A tyrosine, the only aromatic residue of the site, lay among leucines and an isoleucine on a helical face of DNA polymerase III subunit beta from Candidatus Viridilinea mediisalina. Charged and polar residues bordered this hydrophobic patch, and an 80-residue minibinder with three helices lay against it. All structures and effects described here came from computation, with no experiment behind them.

Target sequence: MATKPSLETIILRLQQLMPEIISEYSVKKIFVFGSYARHEQRDDSDLDLLVTFYTKPGLLKYIALEQYLSDMLGIPVDLVMESALRPEVATHVYADLIHV

Starting binder: DEDEEEERRLERRLRRNPNFSDRFAKKFIAYYIDYRNEIEERLKKADEKSKEKLKKELERLEKDSKILIRIFARIRKAAQ

Predicted complex (target, then binder):
Amino acid sequence: MATKPSLETIILRLQQLMPEIISEYSVKKIFVFGSYARHEQRDDSDLDLLVTFYTKPGLLKYIALEQYLSDMLGIPVDLVMESALRPEVATHVYADLIHV
Amino acid sequence: DEDEEEERRLERRLRRNPNFSDRFAKKFIAYYIDYRNEIEERLKKADEKSKEKLKKELERLEKDSKILIRIFARIRKAAQ
Repeated sequence: MATKPSLETIILRLQQLMPEIISEYSVKKIFVFGSYARHEQRDDSDLDLLVTFYTKPGLLKYIALEQYLSDMLGIPVDLVMESALRPEVATHVYADLIHV
Repeated sequence: DEDEEEERRLERRLRRNPNFSDRFAKKFIAYYIDYRNEIEERLKKADEKSKEKLKKELERLEKDSKILIRIFARIRKAAQ
């Protein structure tokens, strides 16, 4: 029996983590999108997070942030910068956003 | 020393991540390219003082990319 956390639980955990990720990584906003935001996630789904920064972190810190979130949430996280969205997917992403 | 500690910590996390793959590496190379392009665009419009800051930022980004290439090479070699 799978005990993957619910979207509501994921959001609460993210909110608890926000002070550290803001201070350590200069995060401005985080949104959930993709299958979790549509309540279509499967047991093997990645958690899609859209992120903006006050100041882009260095490359090593960006990688560390994605892995930190994966570890703390217990779900593989796919961290996507808003500036890296391809135009053909951006419309659908913006339609699904849930602000953290 | 602090950079070496951060590199070791990152390498340990990547080695233990069961989802680490070439796709994972390509994603972070894409982040590097996007960030570099942004700095280069800002350099075109920058005054002399801002250019110095942007060049230092670009140097840091290139240093970080070398660290990642080194880590990915070590992990790929070990994974066989």

Each variant was made from the best design so far, the parent, and compared with it. Target residues are marked as such, and all others belong to the binder.

L14K replaced a helix 1 leucine that rested against target Q67. The variant underperformed the parent in silico. No reliable pose emerged, so the lysine's contacts were unknown, though a charge may have been hard to accommodate so near the hydrophobic patch.

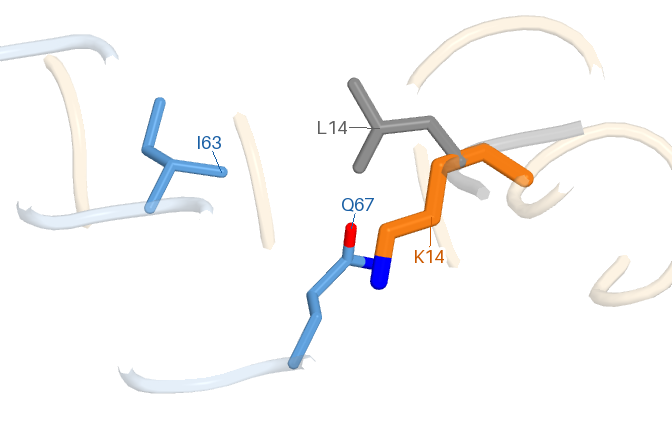
L14K laid onto the parent's pose near target I63 and Q67, with the old side chain gray, the new one orange and target residues blue. These views use one predicted model apiece and draw its polar contacts as dashes; a bond that most other predictions lack is treated as absent in the text.

D64Y put a tyrosine in helix 3, where the aspartate had touched target L60. It scored below the parent and could not be placed on the target with confidence. The ring may have been too large for the space.

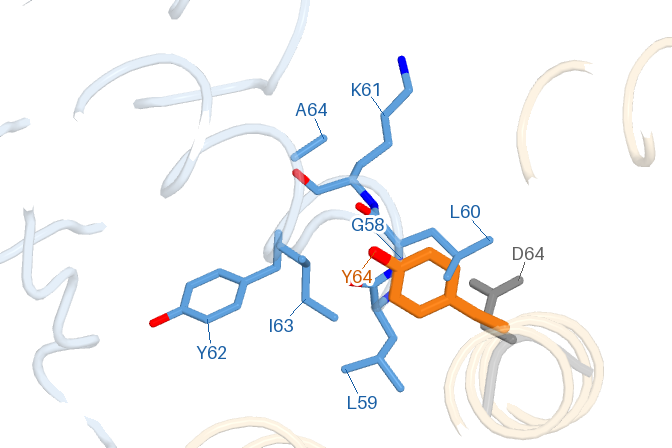
D64Y laid onto the parent's pose beside target residues G58 through A64.

F28Y added a hydroxyl to a helix 2 phenylalanine that packed against target L59 and I63. The edit was computed to be favorable and was carried forward. The tyrosine stayed on target I63 and both touched and hydrogen-bonded to target E66. Elsewhere, D64 gained a hydrogen bond to the backbone of target L60, and R13 left target Q67. Tyrosine probably suited this border, where its ring could cover a hydrophobic side chain while its hydroxyl reached a carboxylate.

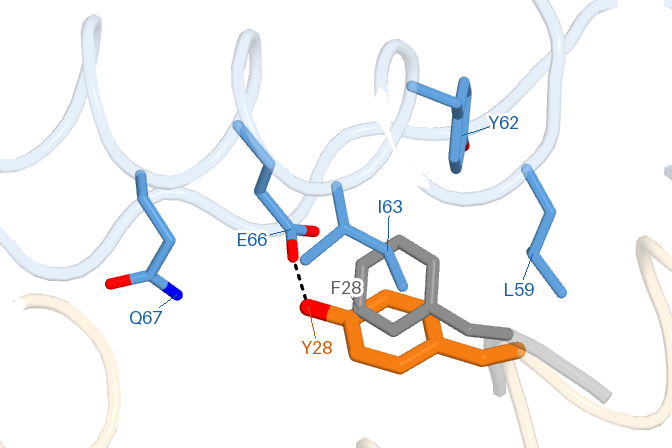
F28Y with target L59, Y62, I63, E66 and Q67.

L10I exchanged a helix 1 leucine, in contact with target L60, for its beta-branched isomer. This variant outperformed the parent in silico and took its place. The isoleucine only grazed target L60, I63 and Q67, so the contacts did not explain the gain.

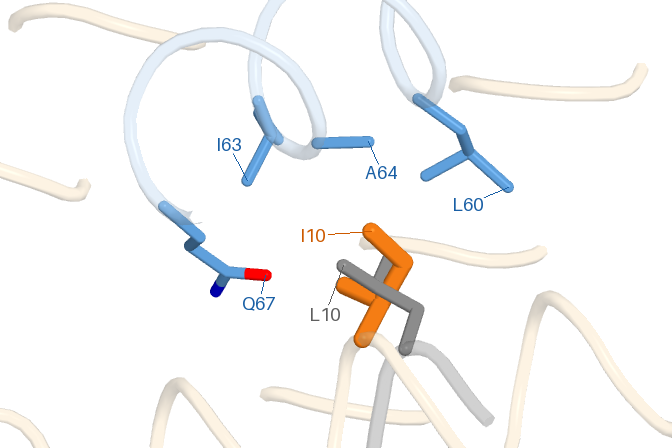
L10I with target L60, I63, A64 and Q67.

D64G removed the side chain of an aspartate that now lay against target L59 and L60 and hydrogen-bonded to their backbone. The variant scored about level with the parent, which was retained. Glycine barely reached either leucine, suggesting that the aspartate's contacts brought little net benefit, perhaps because partly burying a carboxylate has its own cost.

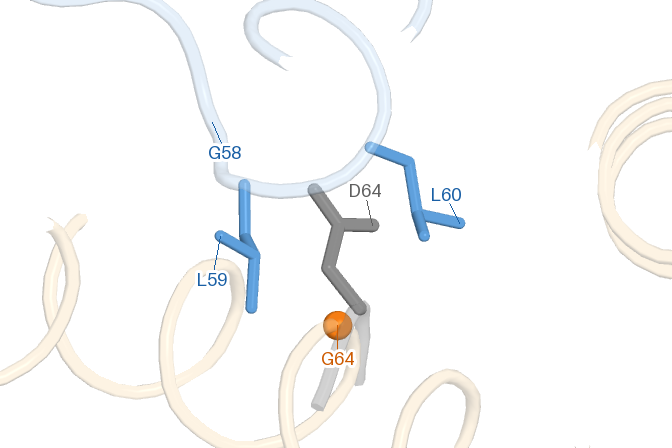
D64G with target G58, L59 and L60.

Y28K substituted lysine for the tyrosine that touched target I63 and E66 and hydrogen-bonded to the latter. It scored far below the parent. The lysine still reached target I63 and formed salt bridges with target E66 and D78, but K27 lost its own bridge to target E66. Hydrogen bonds from Y31 to the target P57 backbone and from D34 to target S83 also went, and R42 came near the like charge of target K56. The new ion pairs apparently competed with an existing one and could not stand in for the ring.

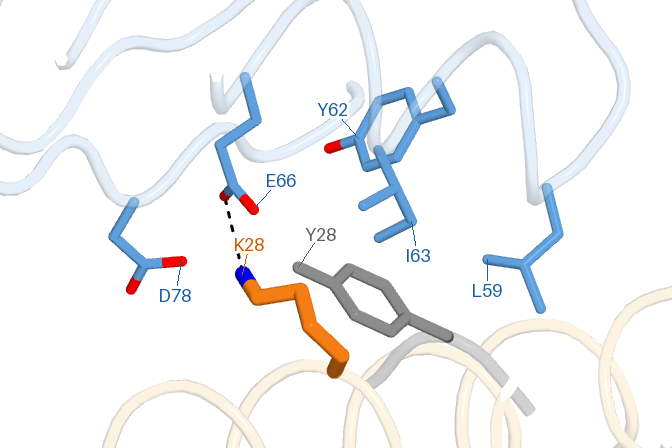
Y28K with target L59, Y62, I63, E66 and D78.

D64Y was tried again on the current parent, whose aspartate was hydrogen-bonded to the backbone of target L59 and L60. The edit was computed to be strongly unfavorable. Again there was no trustworthy pose. Since glycine had been tolerated, crowding by the ring seemed a likelier cause than loss of the aspartate.

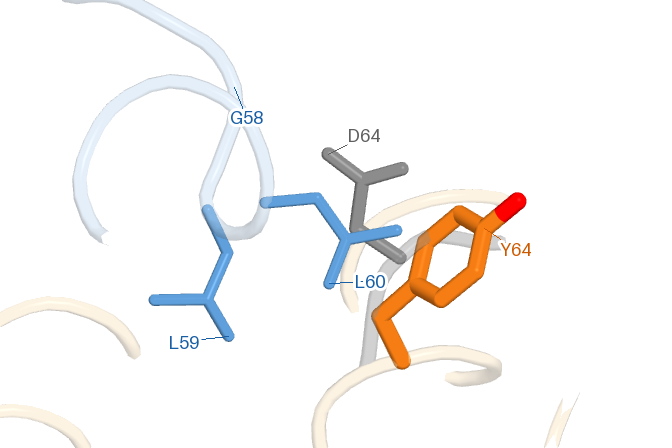
D64Y near target G58, L59 and L60.

E5R, R13W, F20L and F24K came together. In helix 1, R13 had touched target Q67 and paired with target D71, and in helix 2, F24 had rested on target E66. Neither E5 nor F20 had a steady target contact. The variant scored above the parent, and all four edits were carried forward. W13 spread across target I63, E66 and Q67, K24 formed a salt bridge with target E66, and R5 and L20 made no lasting contact. Broader packing and a positive charge beside the glutamate were both plausible benefits, but no edit could be credited alone.

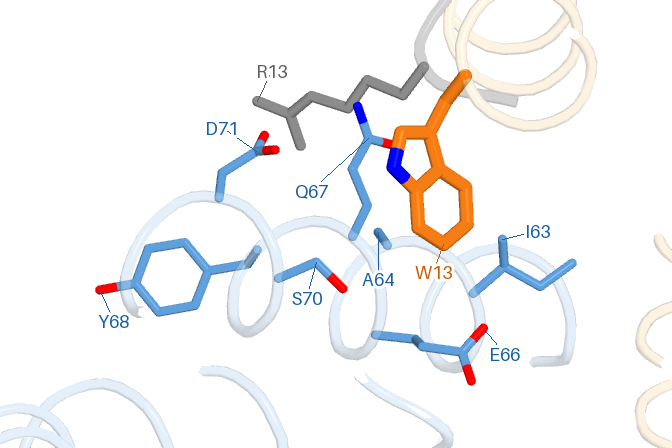
R13W with target I63, E66, Q67, S70 and D71 and their neighbors.

D64F and I67F placed two phenylalanines in helix 3, replacing the aspartate bonded to the backbone of target L59 and L60 and an isoleucine that touched target L60. The pair underperformed by a wide margin in silico. F64 lay against both leucines without the hydrogen bonds, and F67 found no steady contact. Y28 left target Y62, while D34 and Y35 lost hydrogen bonds to target S83 and the target K56 backbone. The added bulk may have shifted the binder, though either ring could have been responsible.

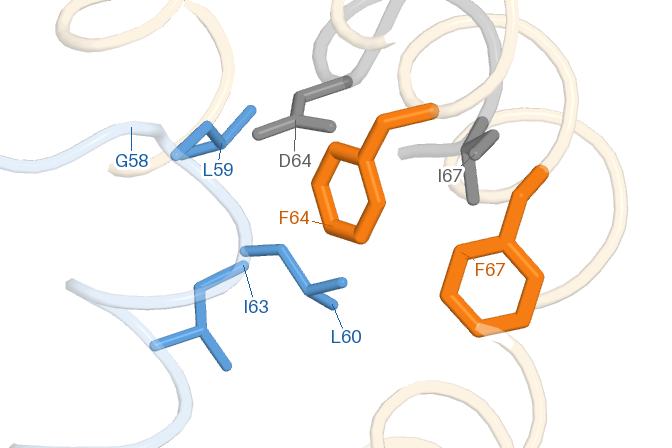
D64F and I67F with target G58, L59, L60 and I63.

K27V, Y28V, S65Y and L68S altered helices 2 and 3. K27 had formed salt bridges with target E66 and D78 and a hydrogen bond to the target L79 backbone. Y28 had covered target Y62, I63 and E66, S65 had brushed target L59, and L68 had packed against target L59 and I63. Together the edits were computed to be highly unfavorable. V28 touched target L59 and I63, and Y65 reached target L59, but V27 and S68 only skimmed the surface. The polar bonds from positions 27 and 28 were gone, as was the bridge from R23 to target D78. Losing so much charge pairing and packing probably outweighed the new contacts, with each edit's share unknown.

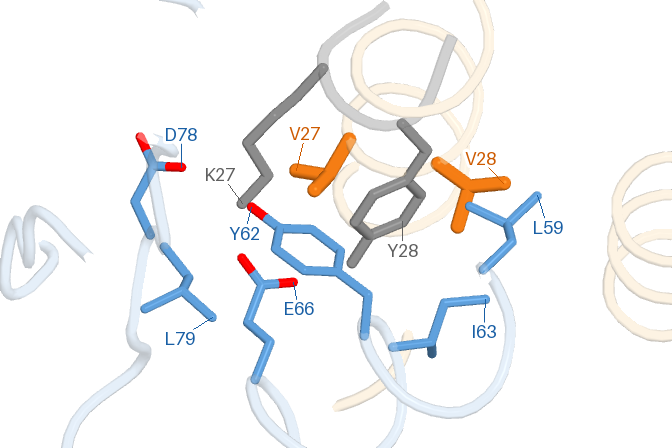
Y28V and K27V with target L59, Y62, I63, E66, D78 and L79.

W13H shrank the helix 1 ring that lay across target I63, E66 and Q67. The result was computed to be roughly neutral, and the tryptophan stayed. Histidine touched only target Q67, while K27 picked up contact with target L79. The full breadth of the indole therefore seemed dispensable.

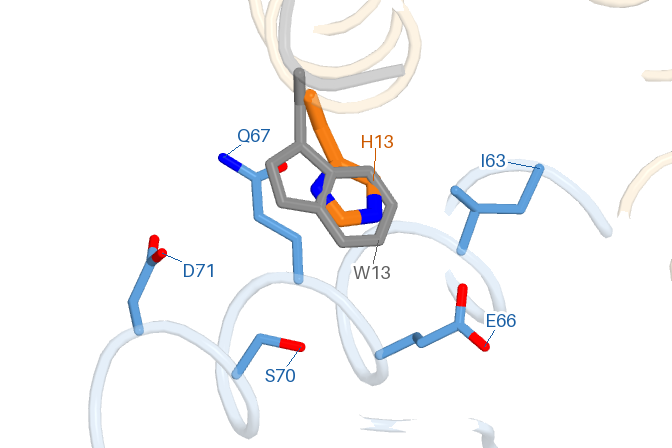
W13H with target I63, E66, Q67, S70 and D71.

L68D introduced a carboxylate where the helix 3 leucine had met target L59 and I63. The variant fell far below the parent in score. Aspartate hardly touched target L59 and no longer reached target I63. Y28 and Y35 found some new packing, but W13 left target E66, and D34 and Y35 lost hydrogen bonds. A short, charged side chain was presumably a poor cover for the hydrophobic patch.

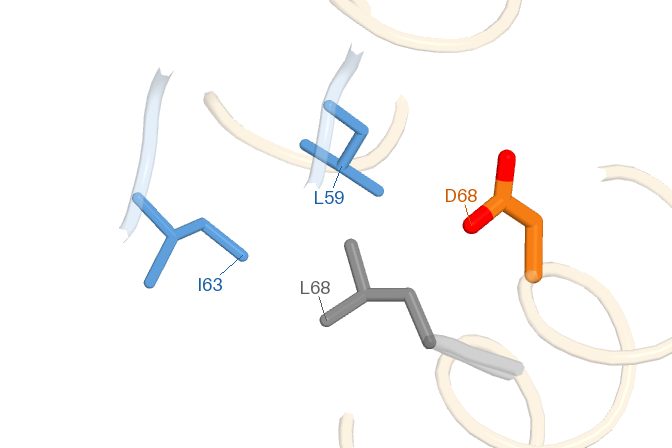
L68D with target L59 and I63.

Y28L replaced the tyrosine that packed against target Y62, I63 and E66 and hydrogen-bonded to the glutamate. In silico, it underperformed the parent heavily. Leucine kept the contacts with target Y62 and I63 but lost those with target E66. Taken with the phenylalanine and lysine results, this suggested that the position needed both the ring's reach and the hydroxyl to do best.

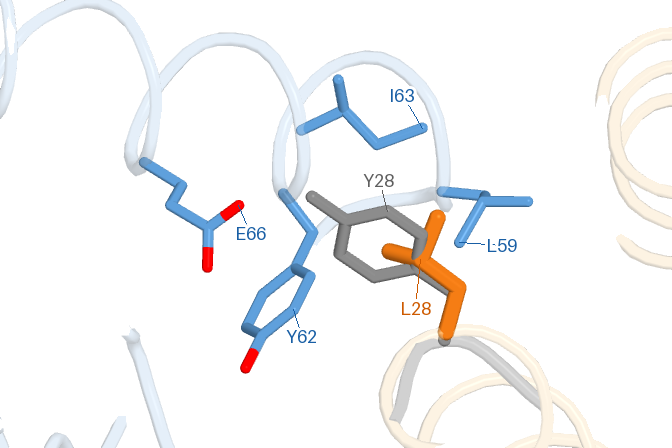
Y28L with target L59, Y62, I63 and E66.

I10K and Y28H changed the isoleucine now resting on target L60 and I63, along with the tyrosine bonded to target E66. This combination scored far below the parent and gave no dependable pose. A charge against the patch and a shorter ring at position 28 were both possible causes, and the variant could not separate them.

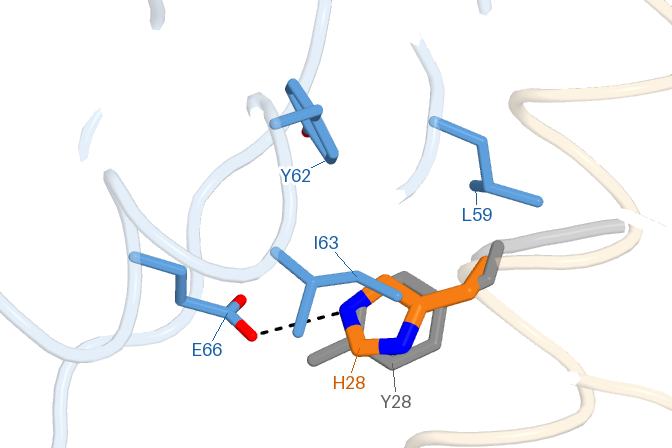
Y28H near target L59, Y62, I63 and E66.

S21V and L68F replaced a helix 2 serine with no steady target contact and the helix 3 leucine on target L59 and I63. The variant outperformed the parent in silico, so both edits were kept. V21 also made no steady contact, and F68 packed against target I63 alone. Helix 1 rearranged its contacts: I10 now touched target Q67 and hydrogen-bonded to it through its own backbone, and W13 traded target I63 and E66 for target S70. R23 lost its bridge to target D78. The larger hydrophobic side chain may have reseated the binder, but a contribution from the valine could not be excluded.

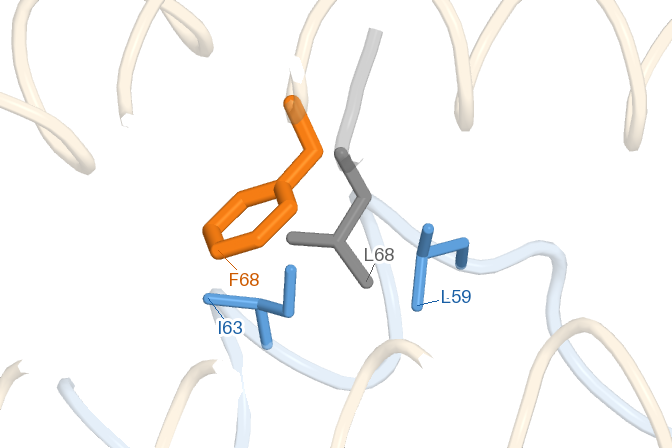
L68F with target L59 and I63.

K24W and I67N removed a lysine that paired with target E66 and hydrogen-bonded to the target V77 backbone, and the isoleucine on target L60. The computed effect was very unfavorable. W24 held no steady contact, while N67 still touched target L60 and F68 gained target L59. I10 lost its hold on target Q67, and W13 lost a hydrogen bond to target D71. The missing charge and the polar amide against a leucine could each have contributed.

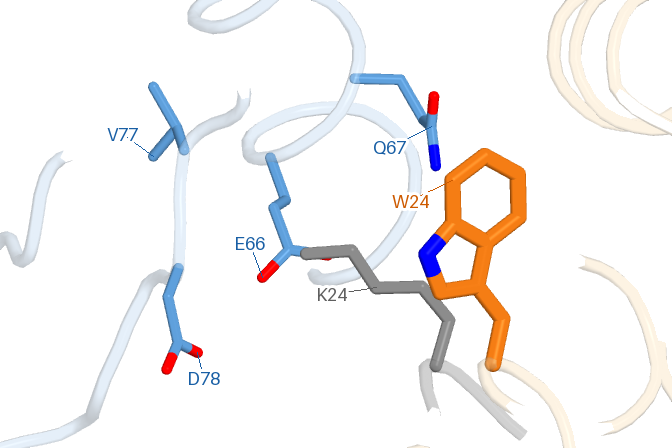
K24W with target E66, Q67, V77 and D78.

D64G was repeated on the new parent, where the aspartate still bonded to the backbone of target L59 and L60. It scored essentially the same as the parent and was not carried forward. Glycine again made only faint contact with the leucines, supporting the view that this side chain was optional.

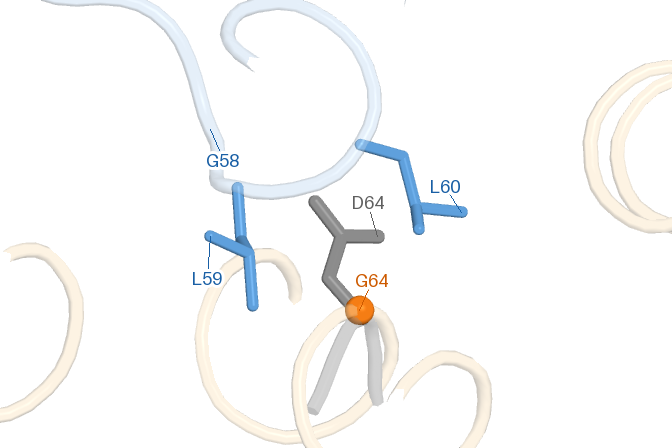
D64G on this parent, with target G58, L59 and L60.

R9G took away a helix 1 arginine that only brushed target Q67. The variant performed on a par with the parent in silico, and the arginine was retained. Glycine was just as marginal a contact, and E6 gained packing against target L60. Position 9 was probably too peripheral to matter much.

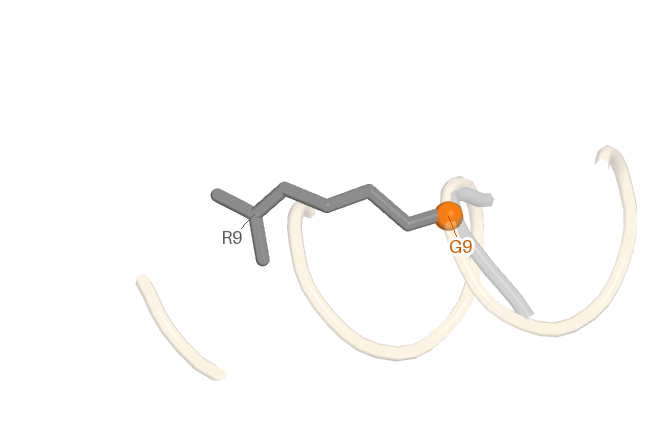
R9G, with no target residue close enough to be drawn.

K24H and Y35F edited two helix 2 residues: the lysine bonded to target E66 and the target V77 backbone, and a tyrosine that touched target K56 and hydrogen-bonded to its backbone. The variant scored far below the parent. H24 hydrogen-bonded to target E66 and touched target D78 but formed no salt bridge, and F35 kept its packing without the hydrogen bond. I10 came away from target I63 and Q67, although W13, L14 and N17 gained contacts. Weaker polar anchoring of helix 2 was a likely reason, with neither edit isolated.

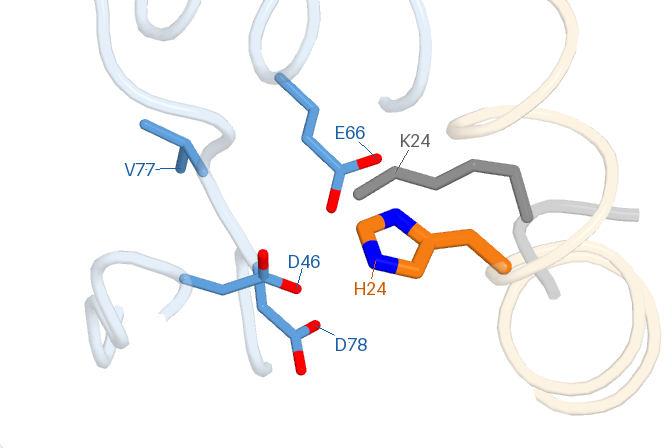
K24H with target D46, E66, V77 and D78.

The best design overall was the variant that introduced S21V and L68F, which also carried E5R, L10I, R13W, F20L, F24K and F28Y. It scored far above the starting binder, and its interface was predicted with confidence.

Final binder: DEDEREERRIERWLRRNPNLVDRKAKKYIAYYIDYRNEIEERLKKADEKSKEKLKKELERLEKDSKIFIRIFARIRKAAQ

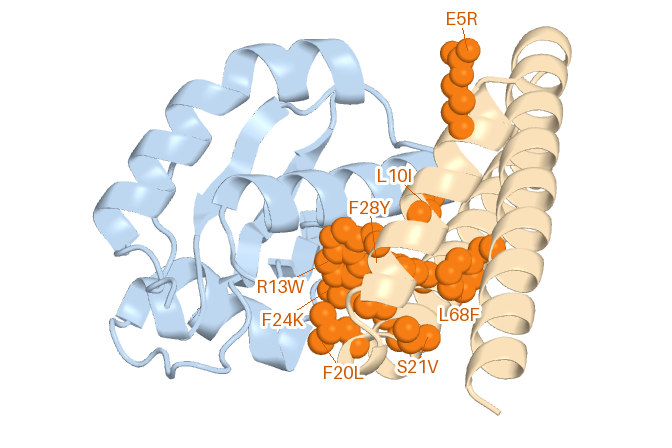
The final complex, with the target pale blue, the binder pale orange and side chains that differ from the start as orange spheres.

The predictions favored hydrophobic cover for target L59, L60 and I63, supplied by I10, Y31, I67 and F68. The clearest preference was for tyrosine at position 28, with its ring on target I63 and its hydroxyl on target E66. Beside it, the predictions favored keeping lysines at 24 and 27 toward the acidic edge formed by target E66 and D78, although those positions were only edited alongside others. At the target's K56 loop, Y31 and Y35 bonded to the backbone and E38 paired with the lysine, an arrangement retained but little tested.

Positions 9 and 64 tolerated glycine, and position 13 accepted a smaller ring. The predictions argued against large rings at 64, aspartate at 68, lysine at 14, and lysine or leucine at 28. Overall, they favored a binder with nonpolar side chains over the patch, a tyrosine at its border, and charges kept to the rim opposite complementary target residues.